The target is the putative mRNA interferase YoeB from Bacteroidota.

Target sequence: MEKYSVIILPEAQKDIRKISKSGDKSSLLKIEKMIVELAFHPYEGTGKPEKLKHNYSGYWSRRINKKDRLVYKVEEEIVTVFVVSALGHYEER

Starting minibinder sequence: DKEKRFRRFLKVLERIADPSFPMDKESLRQLIKILEKRKKKFIGMPNYYKIEKLIEKIKKRLKQ

In silico complex, binder last:
């Protein structure tokens, strides 16, 4: 079985750093667990993974806490997950 | 259909390769490595040459 490469994009990096600096250790641990899971099973696991739009768009979210979601795009053609954001909604911040 | 999925992937890759798409240099390096590893599976596909051109475009972003 081949695992996915995970690339954390700049907005997600910034968002995760904000969560880390806020002292919210439980959210940070949940994000770390999710990132590990994305490498092995991007469609299931922690945070109730759900599709954001169309199946063919490849965008998914997982719940981090009451107000924040981890948004990621699964690109099957290159076995890669792009982590897009971790605060609020993908389209509007 | 394989050709349709490949065309959709090329459009995604074009968007990511565009200099206006926010990517840091480490993410660009990771993407180059992934594309160089994976491009072999697309040999023989219509428009295969576009992957090579997009890799070069991403490499140009890294040098800026």
């Amino acid at each position: 079985m081949e695992k996915y490469s995970v690339i954390i994009l700049p907005e997600a990096q910034k968002d995760i750093r904000k969560i880390s600096k806020s002292g919210d250790k439980s959210s940070l641990l949940k994000i770390e667990k999710m990132i590990v899971e994305l490498a092995f099973h991007p469609y299931e696991g922690t945070g109730k993974p759900e599709k954001l739009k169309h199946n063919y768009s490849g965008y998914w979210s997982r719940r981090i806490n009451k107000k924040d979601r981890l948004v990621y795009k699964v690109e099957e053609e290159i076995v890669t997950v792009f982590v897009v954001s971790a605060l609020g909604h993908y389209e509007e911040r | 259909d394989k050709e349709k999925r490949f065309r959709r992937f090329l459009k995604v890759l074009e968007r990511i390769a565009d200099p206006s798409f926010p990517m840091d240099k480490e993410s660009l390096r990771q993407l180059i490595k992934i594309l160089e590893k994976r491009k072999k599976k697309f040999i023989g596909m219509p428009n295969y040459y576009k992957i090579e051109k997009l890799i070069e475009k991403i490499k140009k972003r890294l040098k800026q």

All structures and binding effects described here are computed predictions, not experimental findings.

## Variant 1: Positions 9 and 22

The predicted effect of Phe9→Lys + Pro22→Val on binding is severely detrimental. In the starting design, Phe9 on binder helix 1 lies against target Glu75, Glu77 and Ile78, while the binder's loop residue Pro22 only grazes target Pro10. The variant cannot be placed reliably on the target. Losing the aromatic ring is the likelier cause, although replacing a proline could also loosen the loop.

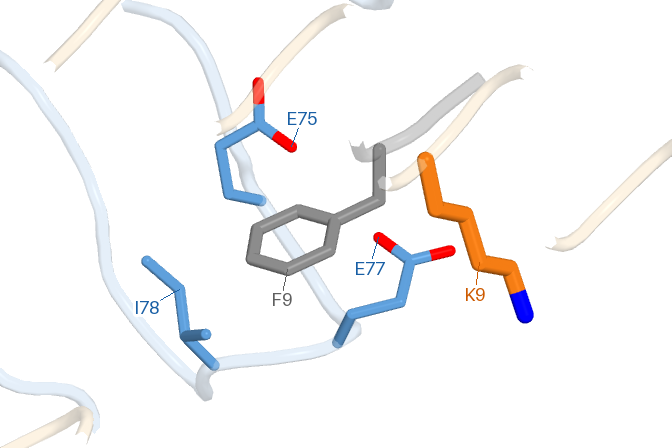
Phe9→Lys beside target Glu75, Glu77 and Ile78, with the old side chain gray, the new one orange and target residues blue. The close-ups each come from a single predicted structure, whose polar contacts are dashed; the discussion ignores those that don't recur across predictions.

## Variant 2: Position 5

With Arg5→Asn, modelled target engagement is reduced relative to the working design, still the starting sequence. Arg5 on binder helix 1 forms a salt bridge with target Glu77, which the short, neutral asparagine hardly reaches. Binder Met23 also loses its packing against target Leu9. The charge pair probably matters here because no other binder residue supplies one to Glu77.

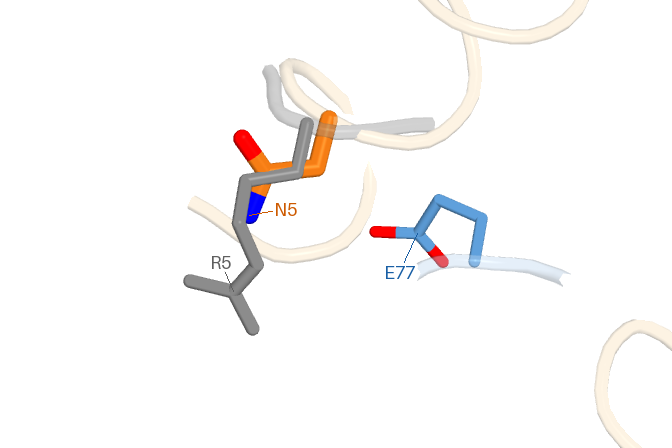
Arg5→Asn beside target Glu77.

## Variant 3: Positions 8 and 41

Under Arg8→Pro + Lys41→Leu, predicted affinity goes down sharply. Binder Arg8 has no consistent target contact in the working design, whereas Lys41 on helix 2 hydrogen-bonds to the backbone of target Glu77. No dependable binding mode emerges for the variant. Proline may disrupt helix 1, and a leucine side chain cannot donate that hydrogen bond, so either change could be responsible.

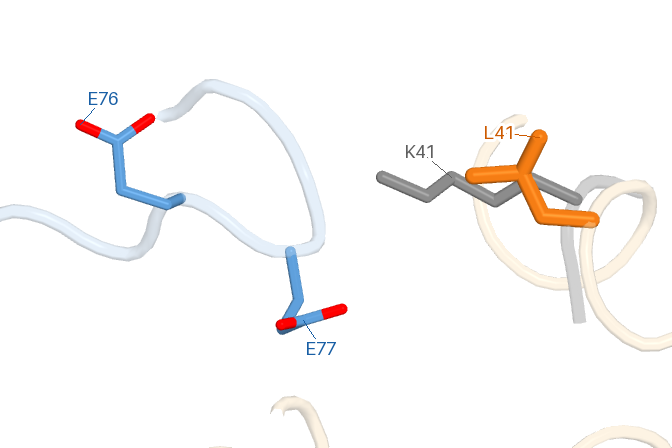
Lys41→Leu near target Glu76 and Glu77, with the variant superimposed on the earlier design's pose.

## Variant 4: Positions 5 and 22

Arg5→Asn + Pro22→Phe is predicted to make the binder less potent at binding the target. Neither new side chain finds a steady partner. Target Glu77 loses its contacts with binder Arg5, Phe9 and Lys41, although Arg8 now rests against it. Binder Phe9 also leaves target Glu75, Val12 picks up target Ile78, and Arg15 approaches the like-charged target Lys73. Since Arg5→Asn is already a setback alone, Phe22 need not be to blame.

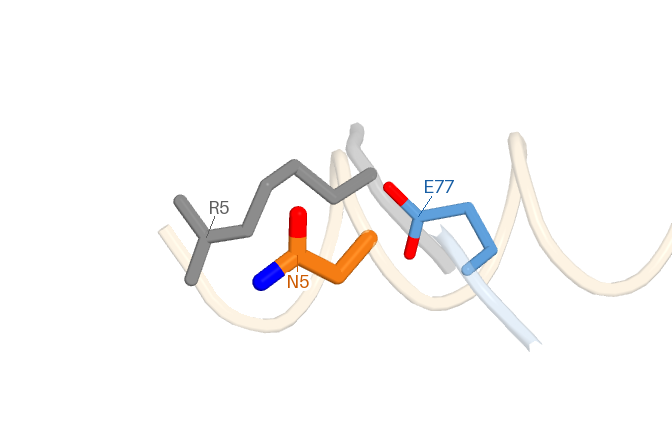
Arg5→Asn near target Glu77, with the old binder superimposed on the new pose.

## Variant 5: Position 16

The computed effect of Ile16→Leu on binding is strongly favorable, and this becomes the working design. From binder helix 1, both isomers lean on target Phe82, but the contacts around them rearrange. Binder Arg8 takes over from Arg5 as the salt-bridge partner of target Glu77 and also packs against it. Binder Val12 replaces Phe9 against target Glu75, and binder Ile34 loses its packing with target Ile78.

Leucine branches farther from the backbone than isoleucine and is generally more comfortable in a helix. It plausibly lets helix 1 seat better while still covering the target's aromatic ring.

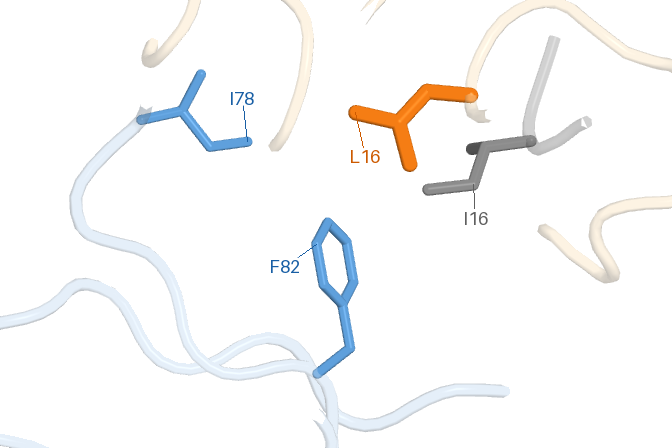
Ile16→Leu with target Ile78 and Phe82.

## Variant 6: Positions 24 and 34

With Asp24→Leu + Ile34→Leu, predicted engagement falls far below that of the working design. Asp24 in the binder's loop sits against target Pro10, and Ile34 on helix 2 covers target strand residues Ser5 and Ile7. The variant yields no trustworthy complex. The loop may need a polar residue, or the strand may prefer isoleucine's shape, but the paired changes leave this unresolved.

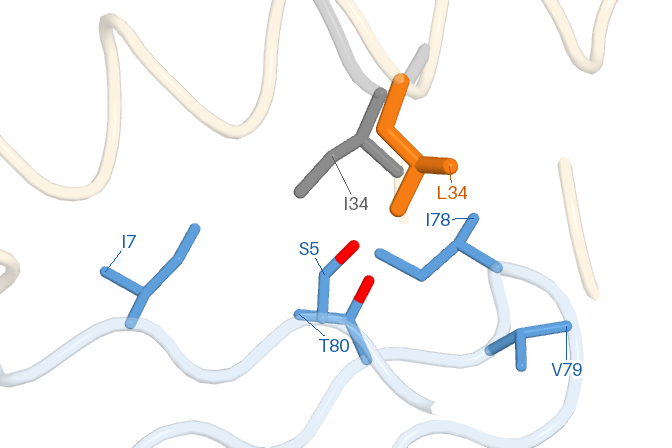
Ile34→Leu near target Ser5, Ile7, Ile78, Val79 and Thr80, with the variant overlaid on the earlier design's pose.

## Variant 7: Position 38

Under Arg38→Asn, expected affinity goes down. Arg38 on binder helix 2 does two jobs: its charged tip pairs with target Glu2, and its long side chain lies along target Ile78 and Val79. Asparagine keeps only the Ile78 contact, suggesting that this position benefits from reach and positive charge.

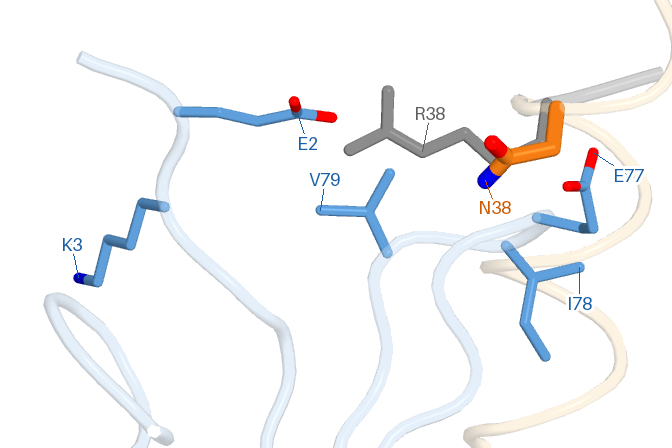
Arg38→Asn with target Glu2, Lys3, Glu77, Ile78 and Val79.

## Variant 8: Positions 34 and 38

Ile34→Gln + Arg38→Glu is predicted to leave the binder far less potent, with no well-defined position on the target. Glutamine puts a polar amide where isoleucine covered target Ser5 and Ile7, and glutamate reverses the charge that paired with target Glu2. Both are plausible liabilities, but their contributions cannot be separated.

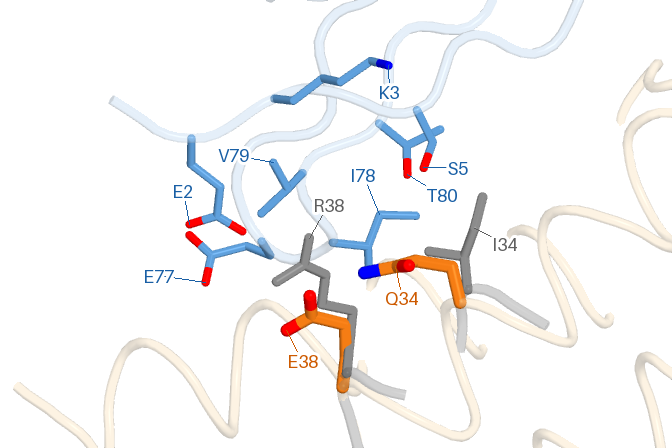
Ile34→Gln + Arg38→Glu overlaid on the earlier design's pose, near target Glu2, Ser5, Ile78 and Val79.

## Variant 9: Positions 15 and 34

The modelled effect of Arg15→Ala + Ile34→Lys on binding is strongly detrimental. In the working design, Arg15 on helix 1 forms a salt bridge with target Glu75 while lying near target Lys73. Alanine removes both the attraction and the possible repulsion. Binder Lys34 gives up target Ile7, instead hydrogen-bonding to target Ser5 and the backbone of Ile78 and Val79, and packing against Val79.

Binder Arg38 gains a hydrogen bond to the backbone of target Glu77, but Phe9 and Val12 lose their packing on that residue, and Leu16 comes away from target Phe82. The added hydrogen bonds apparently cannot repay the lost packing and salt bridge.

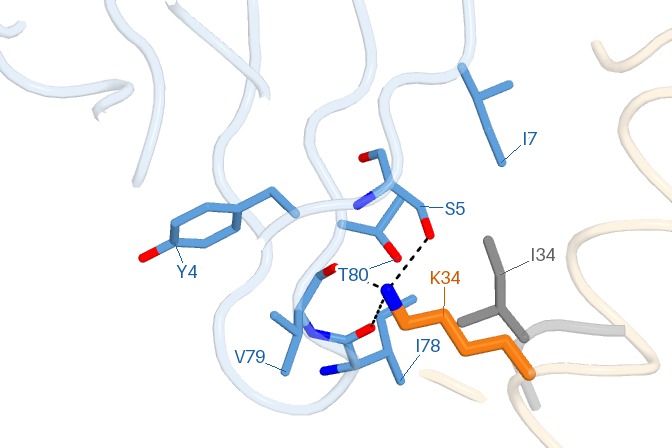
Ile34→Lys with target Ser5, Ile7, Ile78 and Val79.

## Variant 10: Positions 27 and 57

With Ser27→Asn + Lys57→Ile, predicted engagement improves, and both changes join Leu16 in the working design. Ser27 on binder helix 2 only brushes the target. Asparagine reaches far enough to pack against target Ile7 and Leu9 and hydrogen-bond to the backbone of Ile8, a natural role for an amide beside a strand. Binder Asp24 also regains a hydrogen bond to target Gln13. Position 57 on binder helix 3 has no persistent target contact before or after, though this pair alone cannot assign the credit.

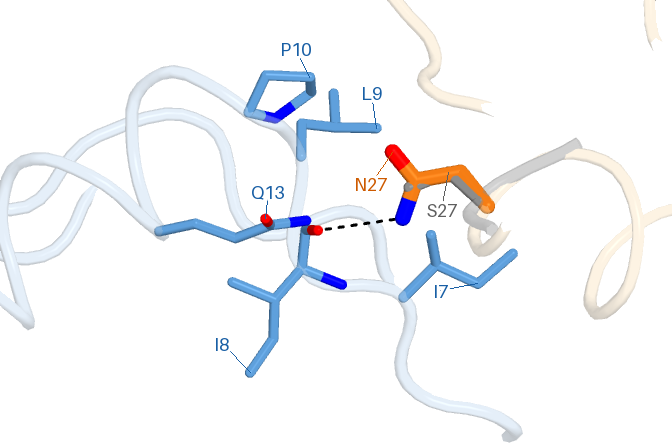
Ser27→Asn with target Ile7, Ile8, Leu9, Pro10 and Gln13.

## Variant 11: Position 5

Under Arg5→Asn, computed affinity holds steady, and the change is not kept. Binder Arg5 now only skims target Glu77, and asparagine makes no lasting contact. The change that hurt the starting design is probably tolerated because binder Arg8 has taken over the salt bridge.

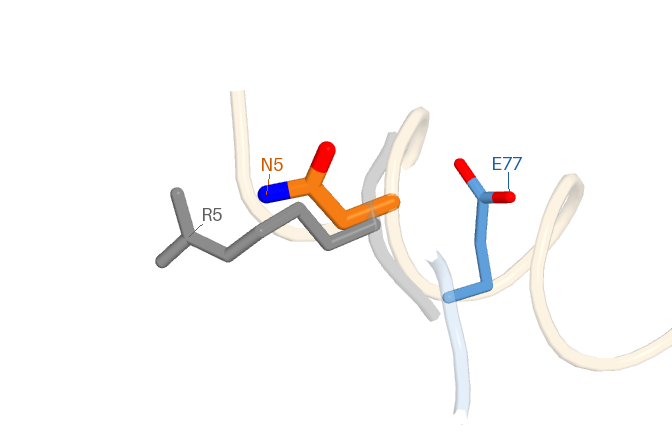
Arg5→Asn near target Glu77.

## Variant 12: Position 23

Met23→Leu is expected to leave the binder about equally potent. In the binder's loop, methionine lightly touches target Leu9 and Pro10, while leucine grazes target Leu9 and Phe82. Exchanging one marginal hydrophobic contact for another seems to matter little, and Met23 stays.

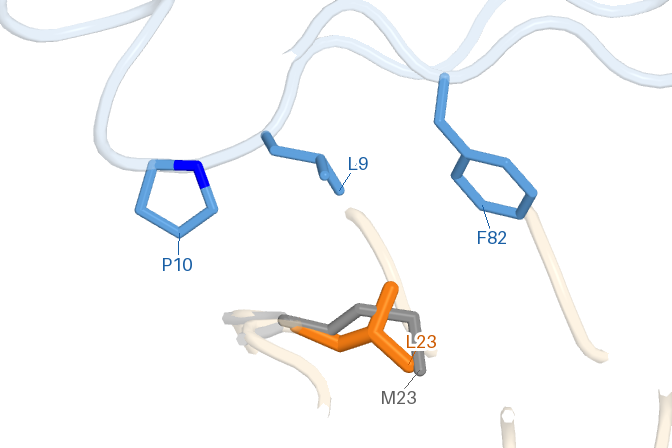
Met23→Leu with target Leu9, Pro10 and Phe82.

## Variant 13: Position 21

The predicted effect of Phe21→Tyr on binding is neutral. Phe21 in the binder's loop rests on target Leu9 and Phe82, and tyrosine retains only Leu9. An aromatic ring against Leu9 may be sufficient, particularly with binder Leu16 also covering target Phe82. The working design keeps phenylalanine.

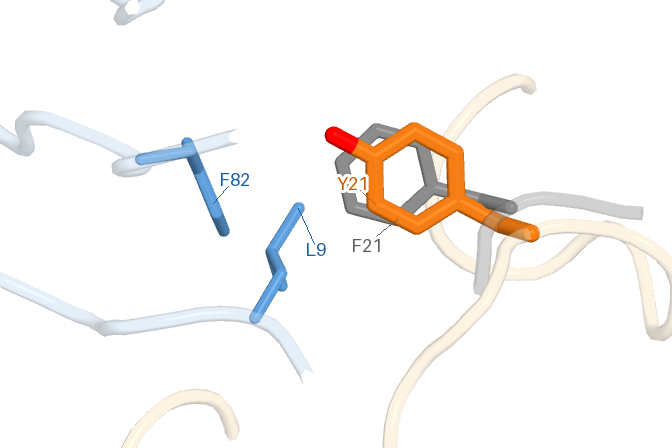
Phe21→Tyr with target Leu9 and Phe82.

## Variant 14: Position 57

With Ile57→Lys, modelled engagement is comparable to that of the working design. Neither side chain on binder helix 3 steadily contacts the target. This reversion leaves Asn27 in place, so it points to Ser27→Asn as the source of the gain in variant 10. Ile57 is carried forward but appears dispensable.

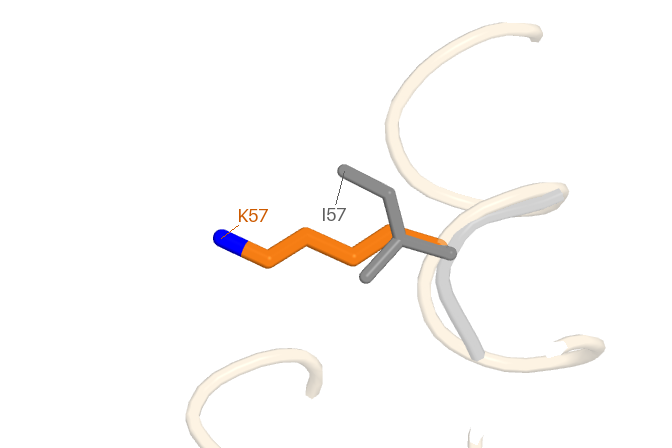
Ile57→Lys, with no target residue close enough to draw.

## Variant 15: Positions 49 and 51

Under Tyr49→Asp + Ile51→Val, predicted affinity is essentially unchanged, and neither change is adopted. Both positions lie on binder helix 3 and lack stable target contacts before and after, which probably explains the tolerance.

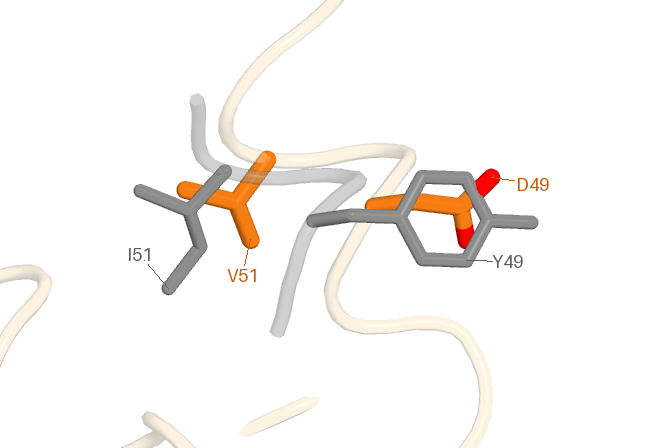
Tyr49→Asp + Ile51→Val, with no target residue near enough to show.

## Variant 16: Position 38

Arg38→Ile is predicted to make the binder much less potent. Isoleucine keeps contact with target Ile78 but loses target Val79 and the salt bridge to Glu2. Binder Leu35 also slips off target Ile78. Together with the asparagine result, this suggests that a shorter, neutral side chain, whether polar or hydrophobic, is a poor substitute for arginine here.

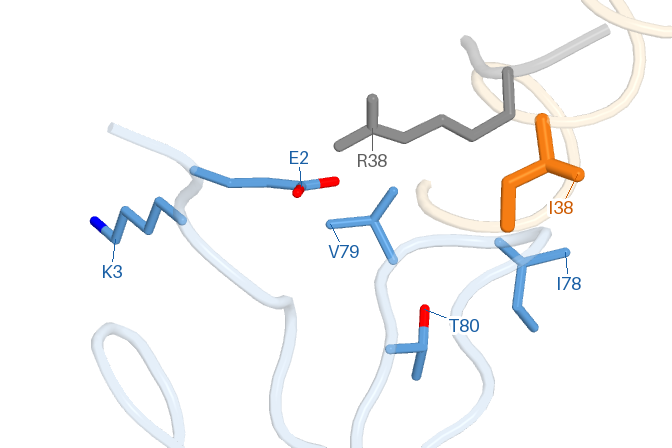
Arg38→Ile with target Glu2, Lys3, Ile78, Val79 and Thr80.

## The final design

The best design overall is variant 10, which carries Ile16→Leu + Ser27→Asn + Lys57→Ile. It is predicted to bind far better than the starting design, with a confidently modelled interface.

Final sequence: DKEKRFRRFLKVLERLADPSFPMDKENLRQLIKILEKRKKKFIGMPNYYKIEKLIEIIKKRLKQ

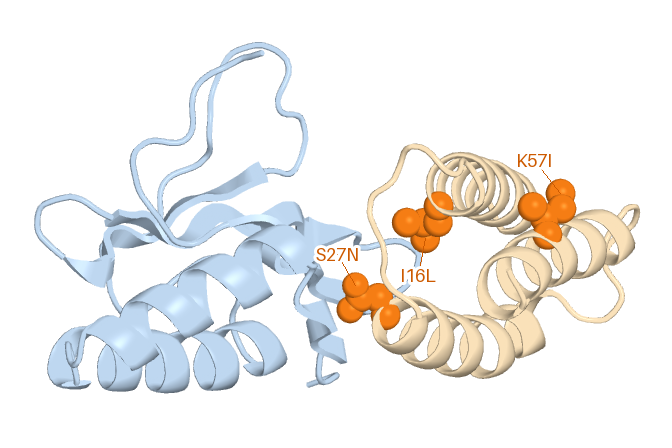
The whole final complex, with the target pale blue, the binder pale orange and side chains that differ from the start as orange spheres.

## What this target wants

The predictions favor a binder that covers the target's hydrophobic Ile7, Leu9, Ile78 and Phe82 with two helices and their connecting loop, and offers arginines to the nearby glutamates.

On binder helix 1, they favor leucine over isoleucine at position 16, against target Phe82. Hydrophobic Phe9 and Val12 cover target Glu77 and Ile78, while Arg8 and Arg15 pair with target Glu77 and Glu75, respectively. In the binder's loop, either phenylalanine or tyrosine serves at position 21, and Asp24 meets target Pro10 and Gln13. On helix 2, the preferred arrangement has Asn27 bonding to the backbone of target Ile8, Ile34 and Gln30 against target Ile7, Leu35 against target Ile78, and Arg38 reaching target Glu2.

The predictions argue against shorter, neutral residues at binder position 38, and against leaving target Glu77 without a salt bridge. Replacing binder Phe9 or Ile34, or putting proline in helix 1, also looks risky, though that evidence comes only from paired changes. There is more latitude at binder position 23, at the tested sites on helix 3, and at position 5 once Arg8 pairs with target Glu77.